The target was a DUF6174 domain-containing protein from Deinococcus.

Target sequence, possibly a single domain: MRPDFTALKAQLTRACAQWNARRPASYTYDLRQIAAPVLFPETRVTVVGGRVTRTDLLPGQQGDPNPLAAQTIDARFDELFQTLQRQSRAACPDVQVSFDPALGYPTRVYSGMGDGGIADGFGEWSIRNFTPLK

Starting nanobody, numbered sequentially like the target: QVQLVESGGGLVQPGGSLRLSCVDSRSISNYRFLNWYRQAPGKERELVAALRRNGNTAYADSVKGRFTISRDNAKNTVYLQMRDLKPEDTAVYYCNLSNSFFATDGPWGQGTQVTVSS

The predicted pose of the binder on its target:
């Protein structure tokens, strides 16, 4: 079934507005990310004053974190806008997104076949344990 | 009540192999996200292998080249083939079937214990 991209883009626009209205300047979040065929170790991303200041593997995780995991939520919104645009042009789009109901940030994103940035596979990322910092 | 049943675990020496199976009363062909997680004592459950509807897979770096996730729709079974097992692979292994991306909200079976020791 082809997704309703008009509705998805409107949902993303509303979520982004919600985030811009309520976002803390500093926060942490835990990222799980797949860029097939690689499942990256779970990583805590720390943002201070709108800039990523560190990334840490979560306890018990091993391996190399994705160098591009160091992103603000703002940057992840930009990435998601680009993902929806590419998927809307695909013959066989395959995308799922969800957003935090309180702050609007994307919580889970899946992008499958037809995404030009993921040639033979899929990309996924999820954000958990979002924590504002003071 | 729909339940996942994992099997195929056991005690094995380092370097050994095991094939885990996951059977579910629901048809596995209905799920877009097929996963294997593991949980070692005192640690959080971690995703180690992922299989998606188009046949693409992803693996944690710690198991890449040693573990293979697959499915057999005719047998309604998801597999995890483990080779070159190491003591750090000791854990309870769980399969997970979902249509929600990165779902950690079950259902979960009881898992199957894999113990790698000399």
């Amino acid at each position: 079934m082809r997704p309703d991209f008009t509705a998805l883009k409107a949902q993303l626009t509303r979520a982004c507005a919600q985030w811009n209205a309520r976002r803390p300047a500093s926060y942490t979040y835990d990222l799980r990310q797949i860029a097939a065929p690689v499942l990256f170790p779970e990583t805590r991303v720390t943002v201070v004053g709108g800039r990523v200041t560190r990334t840490d593997l979560l306890p018990g995780q091993q391996g190399d974190p994705n160098p591009l995991a160091a992103q603000t939520i703002d940057a992840r919104f930009d990435e998601l806008f680009q993902t929806l645009q590419r998927q809307s042009r695909a013959a066989c789009p395959d995308v799922q997104v969800s957003f935090d109901p309180a702050l609007g940030y994307p919580t889970r994103v899946y992008s499958g076949m037809g995404d030009g940035g993921i040639a033979d596979g899929f990309g996924e990322w999820s954000i958990r344990n979002f924590t504002p910092l003071k | 009540q729909v339940q996942l049943v994992e099997s195929g675990g056991g005690l094995v020496q380092p370097g050994g192999s095991l094939r885990l199976s996951c059977v579910d009363s629901r048809s596995i062909s209905n799920y877009r996200f097929l996963n294997w997680y593991r949980q070692a004592p005192g640690k959080e459950r971690e995703l180690v292998a992922a299989l998606r509807r188009n046949g693409n897979t992803a693996y944690a770096d710690s198991v890449k080249g040693r573990f293979t996730i697959s499915r057999d729709n005719a047998k309604n079974t998801v597999y995890l083939q483990m080779r070159d097992l190491k003591p750090e692979d000791t854990a309870v292994y769980y399969c997970n079937l979902s249509n929600s991306f990165f779902a950690t909200d079950g259902p979960w079976g009881q898992g199957t214990q894999v113990t790698v020791s000399s």

All structures and binding outcomes here were computed, and none was measured in an experiment.

The first candidate, F102R in the binder's CDR3, was strongly disfavored by the calculation. Phe102 had packed against the target's Arg32, Ile34, Glu124, Trp125 and Ser126, whereas the arginine variant could not be placed reliably. A flexible, charged side chain was probably a poor substitute for a flat, nonpolar ring.

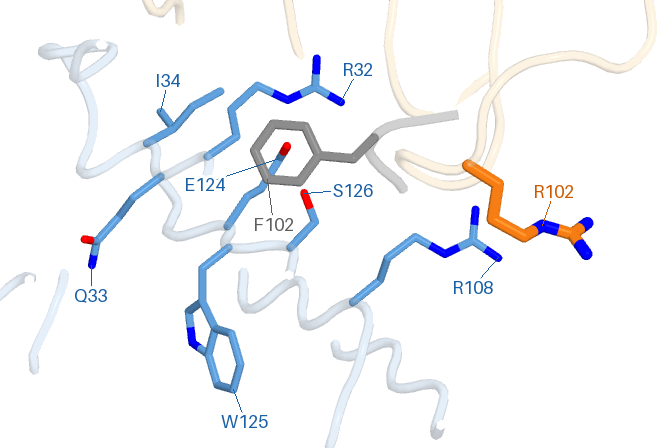
F102R overlaid on the earlier pose, with the old side chain gray, the new one orange and target residues, including Arg32, Ile34 and Glu124, blue. Only one of the repeated predictions is pictured each time, with dashes for its possible hydrogen bonds; the text counts only contacts that most of the models share.

Combining R52K, T57K, Y59F and F101Y was also heavily disfavored. In CDR2, Arg52 had packed on the target's Phe122 and formed a salt bridge with Glu124, while Phe101 in CDR3 lay against target Gln96, Arg108 and Tyr110. Although most of these swaps were conservative, no dependable pose emerged, and none could be blamed individually.

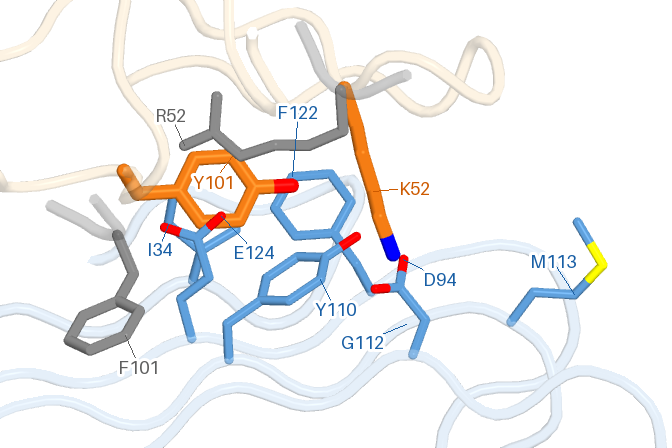
F101Y and R52K on the earlier pose, with target Tyr110, Phe122 and Glu124.

R32Y, F33P, R52M and T57A together were strongly disfavored. The binder gave up Arg32 and Arg52, the partners of the target's Asp94 and Glu124, and the CDR1 ring that had packed on target Gln96 and Tyr110. Losing so much at once may explain why its placement became uncertain.

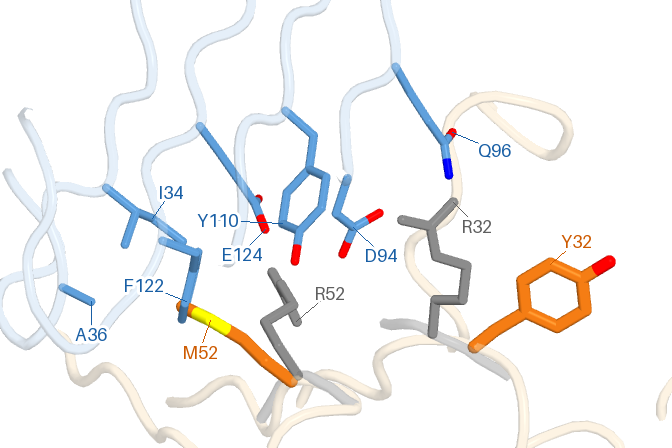
R32Y and R52M on the earlier pose, with target Asp94, Phe122 and Glu124.

The calculation favored N56Q, Y59S, N99P and T104P, and this candidate became the best design so far. Asn56 in CDR2 had hydrogen-bonded to the backbone of target Asp120; the longer glutamine bonded to that of Gly121 and also reached Met113. Ser59 kept the backbone hydrogen bonds to target Pro37 and Leu39, which evidently needed no tyrosine ring.

Neither proline touched the target steadily, but CDR3 rearranged. Phe101 gained backbone hydrogen bonds to target Gln96 and Arg108, and Phe102 moved from target Arg32, Ile34 and Glu124 toward Gln96. The prolines may have stiffened the loop, although credit belonged to the set as a whole.

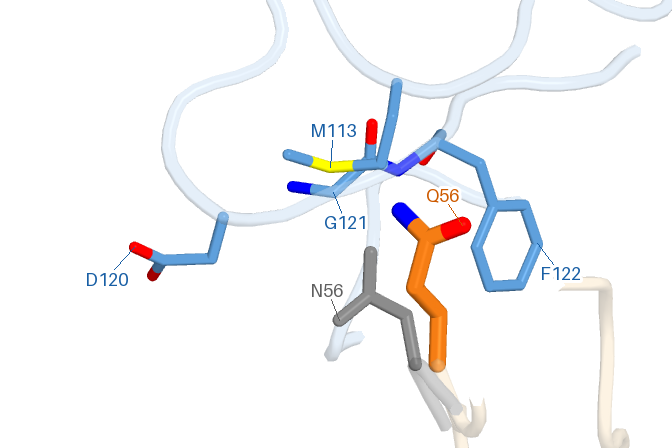
N56Q with target Met113, Asp120, Gly121 and Phe122.

Made on this new background, F33L, S59M, F101L and F102H were strongly disfavored. Phe33 had packed on target Tyr110, and the CDR3 phenylalanines had covered the strands around target Gln96 and Arg108. Smaller leucines and a more polar histidine may have covered that surface poorly, though no reliable pose was available to show it.

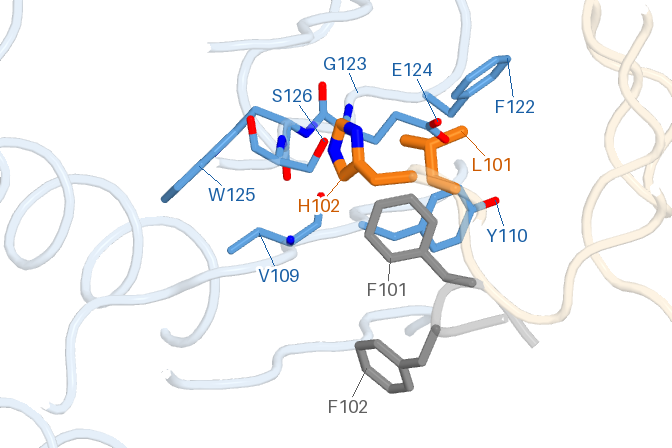
F101L and F102H on the earlier pose, with target Tyr110, Phe122, Glu124 and Trp125.

F33Y alone was sharply disfavored by the calculation. The swap added only a hydroxyl to the ring that lay against target Tyr110, yet the binder lost any well-defined placement. In these surroundings, the hydroxyl may have lacked room or a hydrogen-bonding partner.

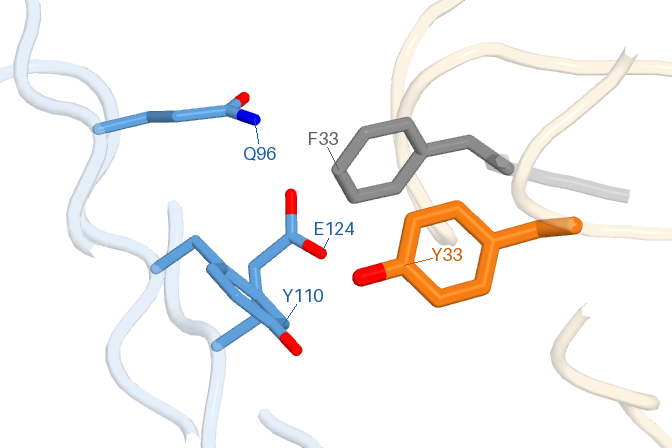
F33Y with target Gln96, Tyr110 and Glu124.

The candidate with F33P, R52M, Q56G and S59Y was disfavored, and its pose shifted. Met52 packed on target Ile34, Ala36 and Phe122 but could not keep arginine's salt bridge. Pro33 and Gly56 made no lasting contact, and Tyr59 only grazed target Pro37 and Leu39. New hydrogen bonds from binder Ser100 to target Arg108 and Glu124 apparently did not offset these losses or that of Phe101's backbone bonds.

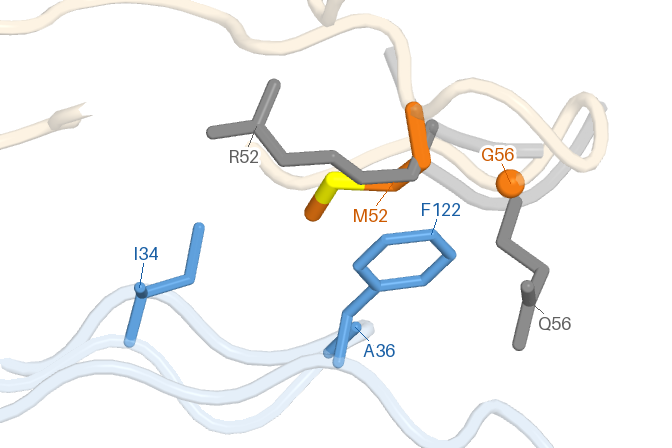
R52M and Q56G, with the old binder laid onto the new pose, beside target Ile34, Ala36 and Phe122.

The calculation strongly disfavored F33Y, R53L, Q56A and F101L together. Leucine could not reproduce Arg53's salt bridge with target Asp94, and alanine lacked Gln56's reach toward target Met113 and Gly121. No trustworthy pose resulted, but since F33Y alone had done as badly, the cost of the other swaps remained unknown.

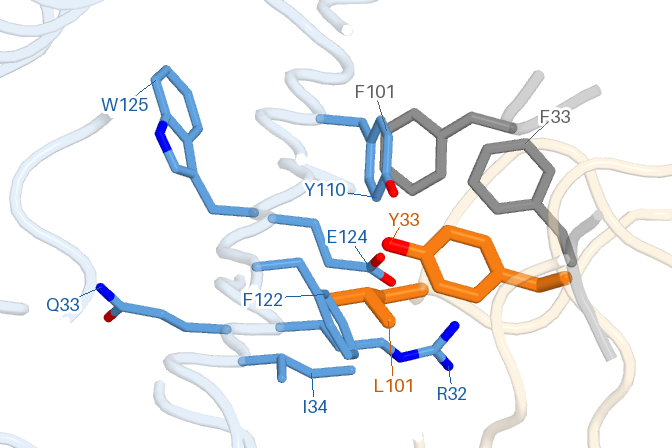
F101L and F33Y on the earlier pose, with target Ile34, Tyr110, Phe122 and Glu124.

L34M, R52N, Q56G and S59Y made a disfavored combination. Binder position 34 stayed out of contact, Asn52 retained only the packing on target Phe122, and Gly56 scarcely reached the target. The binder shifted, with Arg53 exchanging target Asp94 for Asp115 and Phe101 losing its backbone bonds, though Tyr59 kept its own. Thinner CDR2 packing may have contributed to the decline.

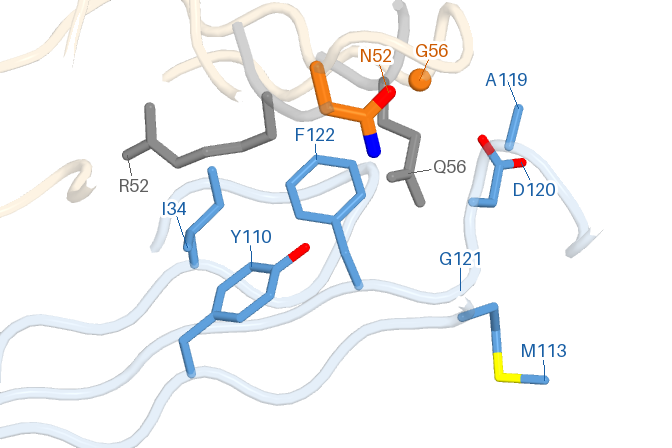
R52N and Q56G with target Tyr110, Met113, Gly121 and Phe122.

The single swap Q56F was disfavored. Glutamine had packed on target Met113, Gly121 and Phe122, whereas phenylalanine lay against Ile34, Ala36, Pro37 and Phe122 in a different pose. The ring found nonpolar neighbors but could not hydrogen-bond to the target's backbone, suggesting that a polar tip mattered here.

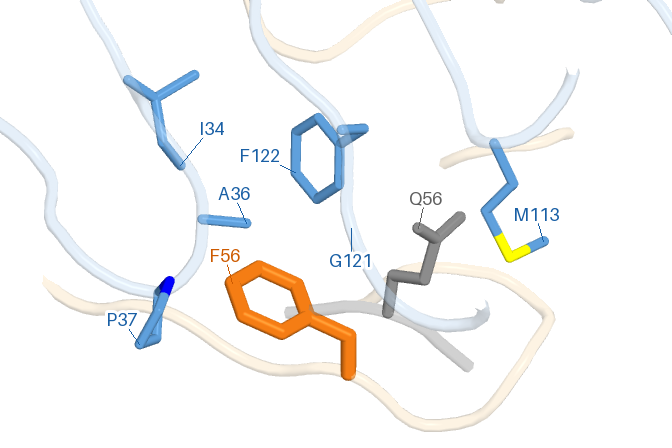
Q56F with target Ile34, Pro37, Met113, Gly121 and Phe122.

For D105W in CDR3, the calculation was strongly unfavorable. Asp105 had only brushed target Arg32, and tryptophan made no persistent contact, so the contacts did not explain the result. The bulky ring may have disturbed the loop's shape.

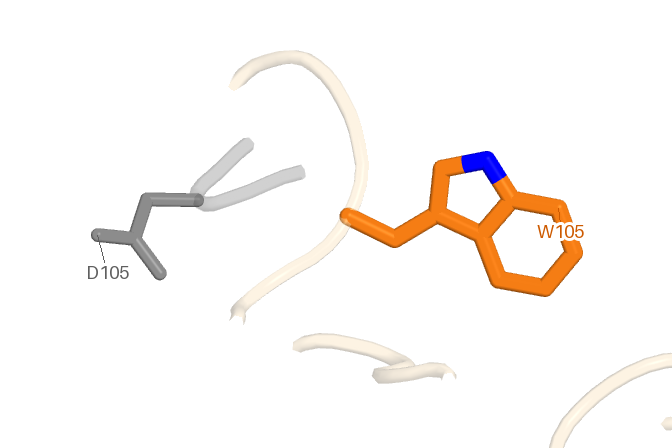
D105W, with the old binder laid onto the new pose and no target residue close enough to draw.

R52D, R53K, A58G and F101G were heavily disfavored as a group and left the pose unresolved. Aspartate put a negative charge where Arg52 had paired with target Glu124. The glycines removed Ala58's methyl from beside target Pro37 and Phe101's broadly packed ring. Charge repulsion, lost packing and added flexibility were all plausible causes.

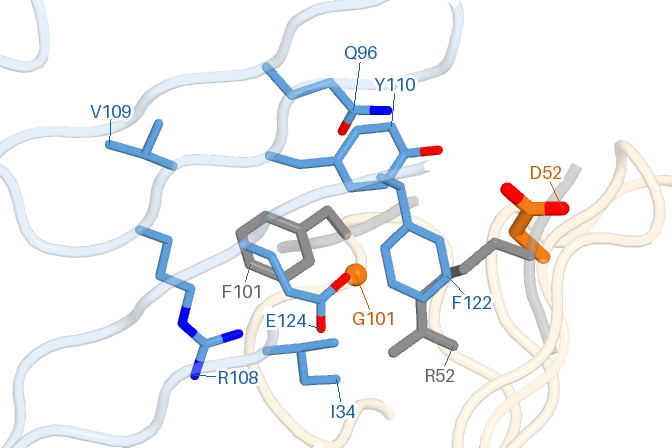
F101G and R52D on the earlier pose, with target Arg108, Tyr110, Phe122 and Glu124.

On its own, F33P was strongly disfavored, with no reliable placement. Proline removed the ring packed on target Tyr110 and constrained the CDR1 backbone. The same swap had been less damaging alongside R52M, Q56G and S59Y, which suggested that its cost depended on the rest of the binder.

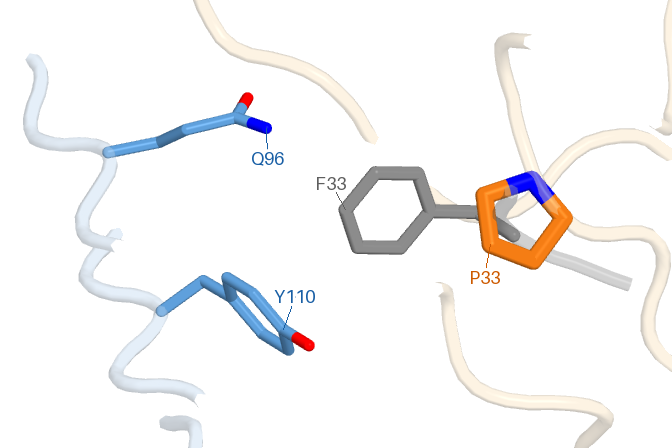
F33P on the earlier pose, with target Gln96 and Tyr110.

The calculation was essentially indifferent to D105G, which was not kept. The faint contact with target Arg32 disappeared; binder Ala58 gained packing on target Ile34, while Phe102 lost it on target Arg108. Aspartate thus seemed dispensable, and the earlier penalty probably arose from tryptophan itself.

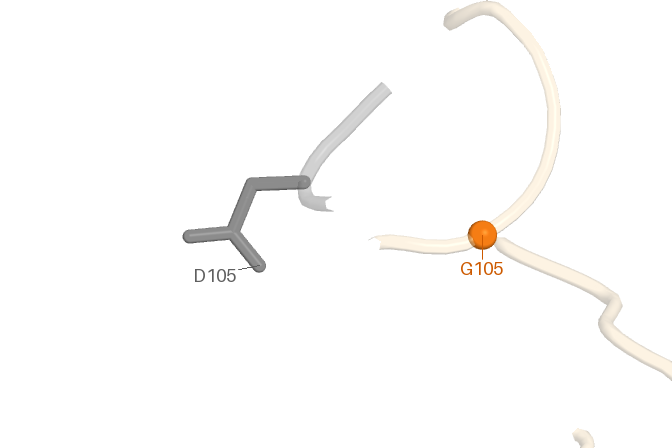
D105G, with the old binder laid onto the new pose and no target residue within drawing range.

A candidate carrying F33L, R53T, S59A and S100T was strongly disfavored and had no credible pose. Ser59 had bonded through its backbone, and Ser100 had hardly touched the target. The likelier causes were therefore the loss of the aromatic ring against target Tyr110 and of the salt bridge with target Asp94.

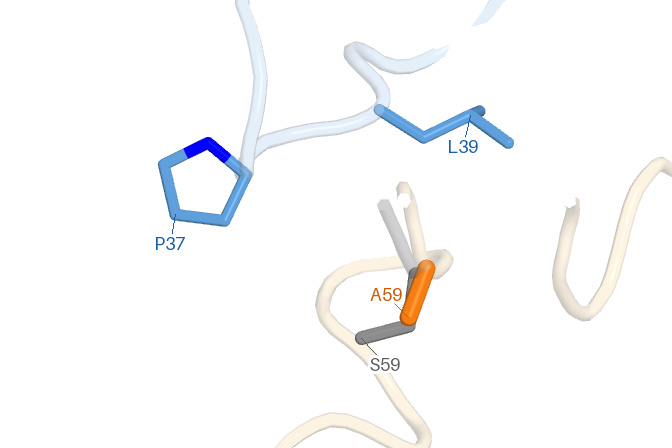
S59A on the earlier pose, with target Pro37 and Leu39.

R52S was favored by the calculation and became the best design so far. Serine gave up arginine's salt bridge with target Glu124 and its packing on Tyr110, keeping only Phe122. The pose shifted, also costing binder Arg53 its salt bridge and Phe101 its bond to target Gln96. In return, Phe33 reached target Phe122 and Ala58 packed on target Ile34 and Ala36.

A small side chain probably let these nonpolar surfaces meet more closely. Earlier replacements of Arg52 had all come with other swaps, so they had not shown that arginine was needed.

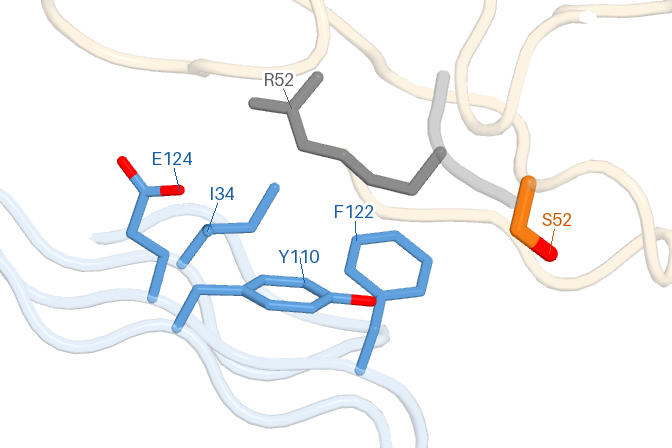
R52S with target Ile34, Tyr110, Phe122 and Glu124.

Added to that design, Y31S, F33Y, L34S and N54F were favored and carried forward. Neither serine made steady target contact. Asn54 had merely grazed target Gly114, whereas Phe54 packed on Met113, a good nonpolar partner for a ring. Tyr33 kept the packing on target Tyr110 and Phe122 and added a hydrogen bond to Tyr110, while Phe102 gained a backbone bond to target Glu124.

F33Y had been strongly disfavored with Arg52 present, so the shifted pose or the accompanying swaps may have accommodated the hydroxyl. No single swap could be credited with the gain.

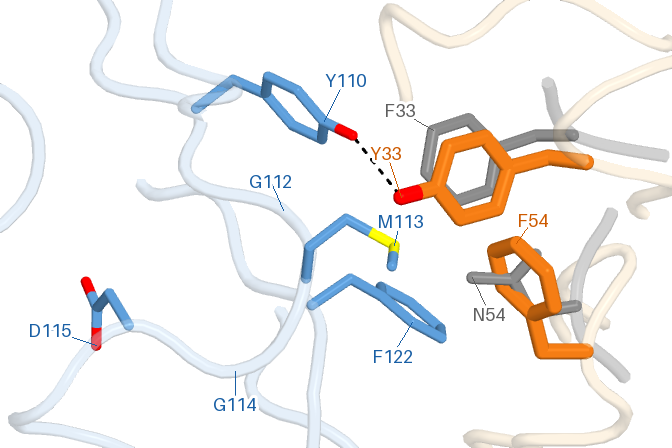
F33Y and N54F with target Tyr110, Met113, Gly114 and Phe122.

This candidate was the best overall, strongly favored over the start and with a confidently predicted interface. It carried Y31S, F33Y, L34S, R52S, N54F, N56Q, Y59S, N99P and T104P.

Final sequence: QVQLVESGGGLVQPGGSLRLSCVDSRSISNSRYSNWYRQAPGKERELVAALSRFGQTASADSVKGRFTISRDNAKNTVYLQMRDLKPEDTAVYYCNLSPSFFAPDGPWGQGTQVTVSS

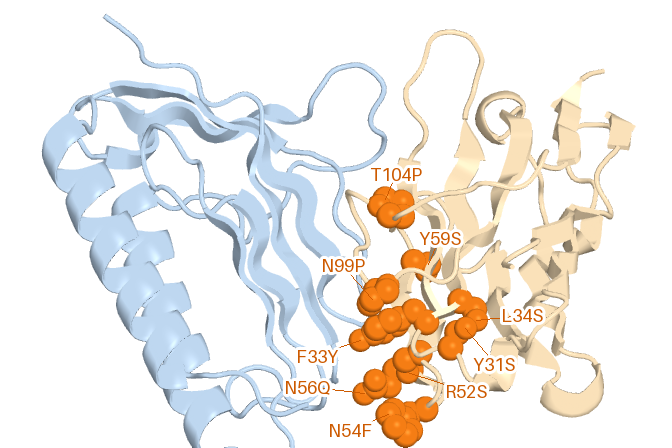
The final complex, with the target pale blue, the binder pale orange and side chains that differ from the start as orange spheres.

Overall, the predictions favored aromatic cover for the target's strands. Binder Phe101 lay on Ile34, Tyr110, Phe122 and Glu124, and Phe102 on the surface around target Arg32, Ile34 and Ser126. Position 33 needed a ring against target Tyr110, with tyrosine suitable only in the final context.

In CDR2, they favored small residues, with Ser52 against target Phe122 and Ala58 against target Ile34, Ala36 and Pro37. Beside these, Phe54 covered target Met113, and Gln56 offered an amide to the backbone of target Asp120. Position 59 held target Pro37 and Leu39 through its backbone, so serine sufficed. Salt bridges joined binder Arg32 to target Asp94 and binder Glu44 to target Arg128, though neither was tested alone.

The swaps to avoid, on the backgrounds tried, were arginine at binder position 102, proline at 33, phenylalanine at 56 and tryptophan at 105. Close nonpolar packing supported by backbone hydrogen bonds appeared to matter more to predicted binding than keeping every salt bridge.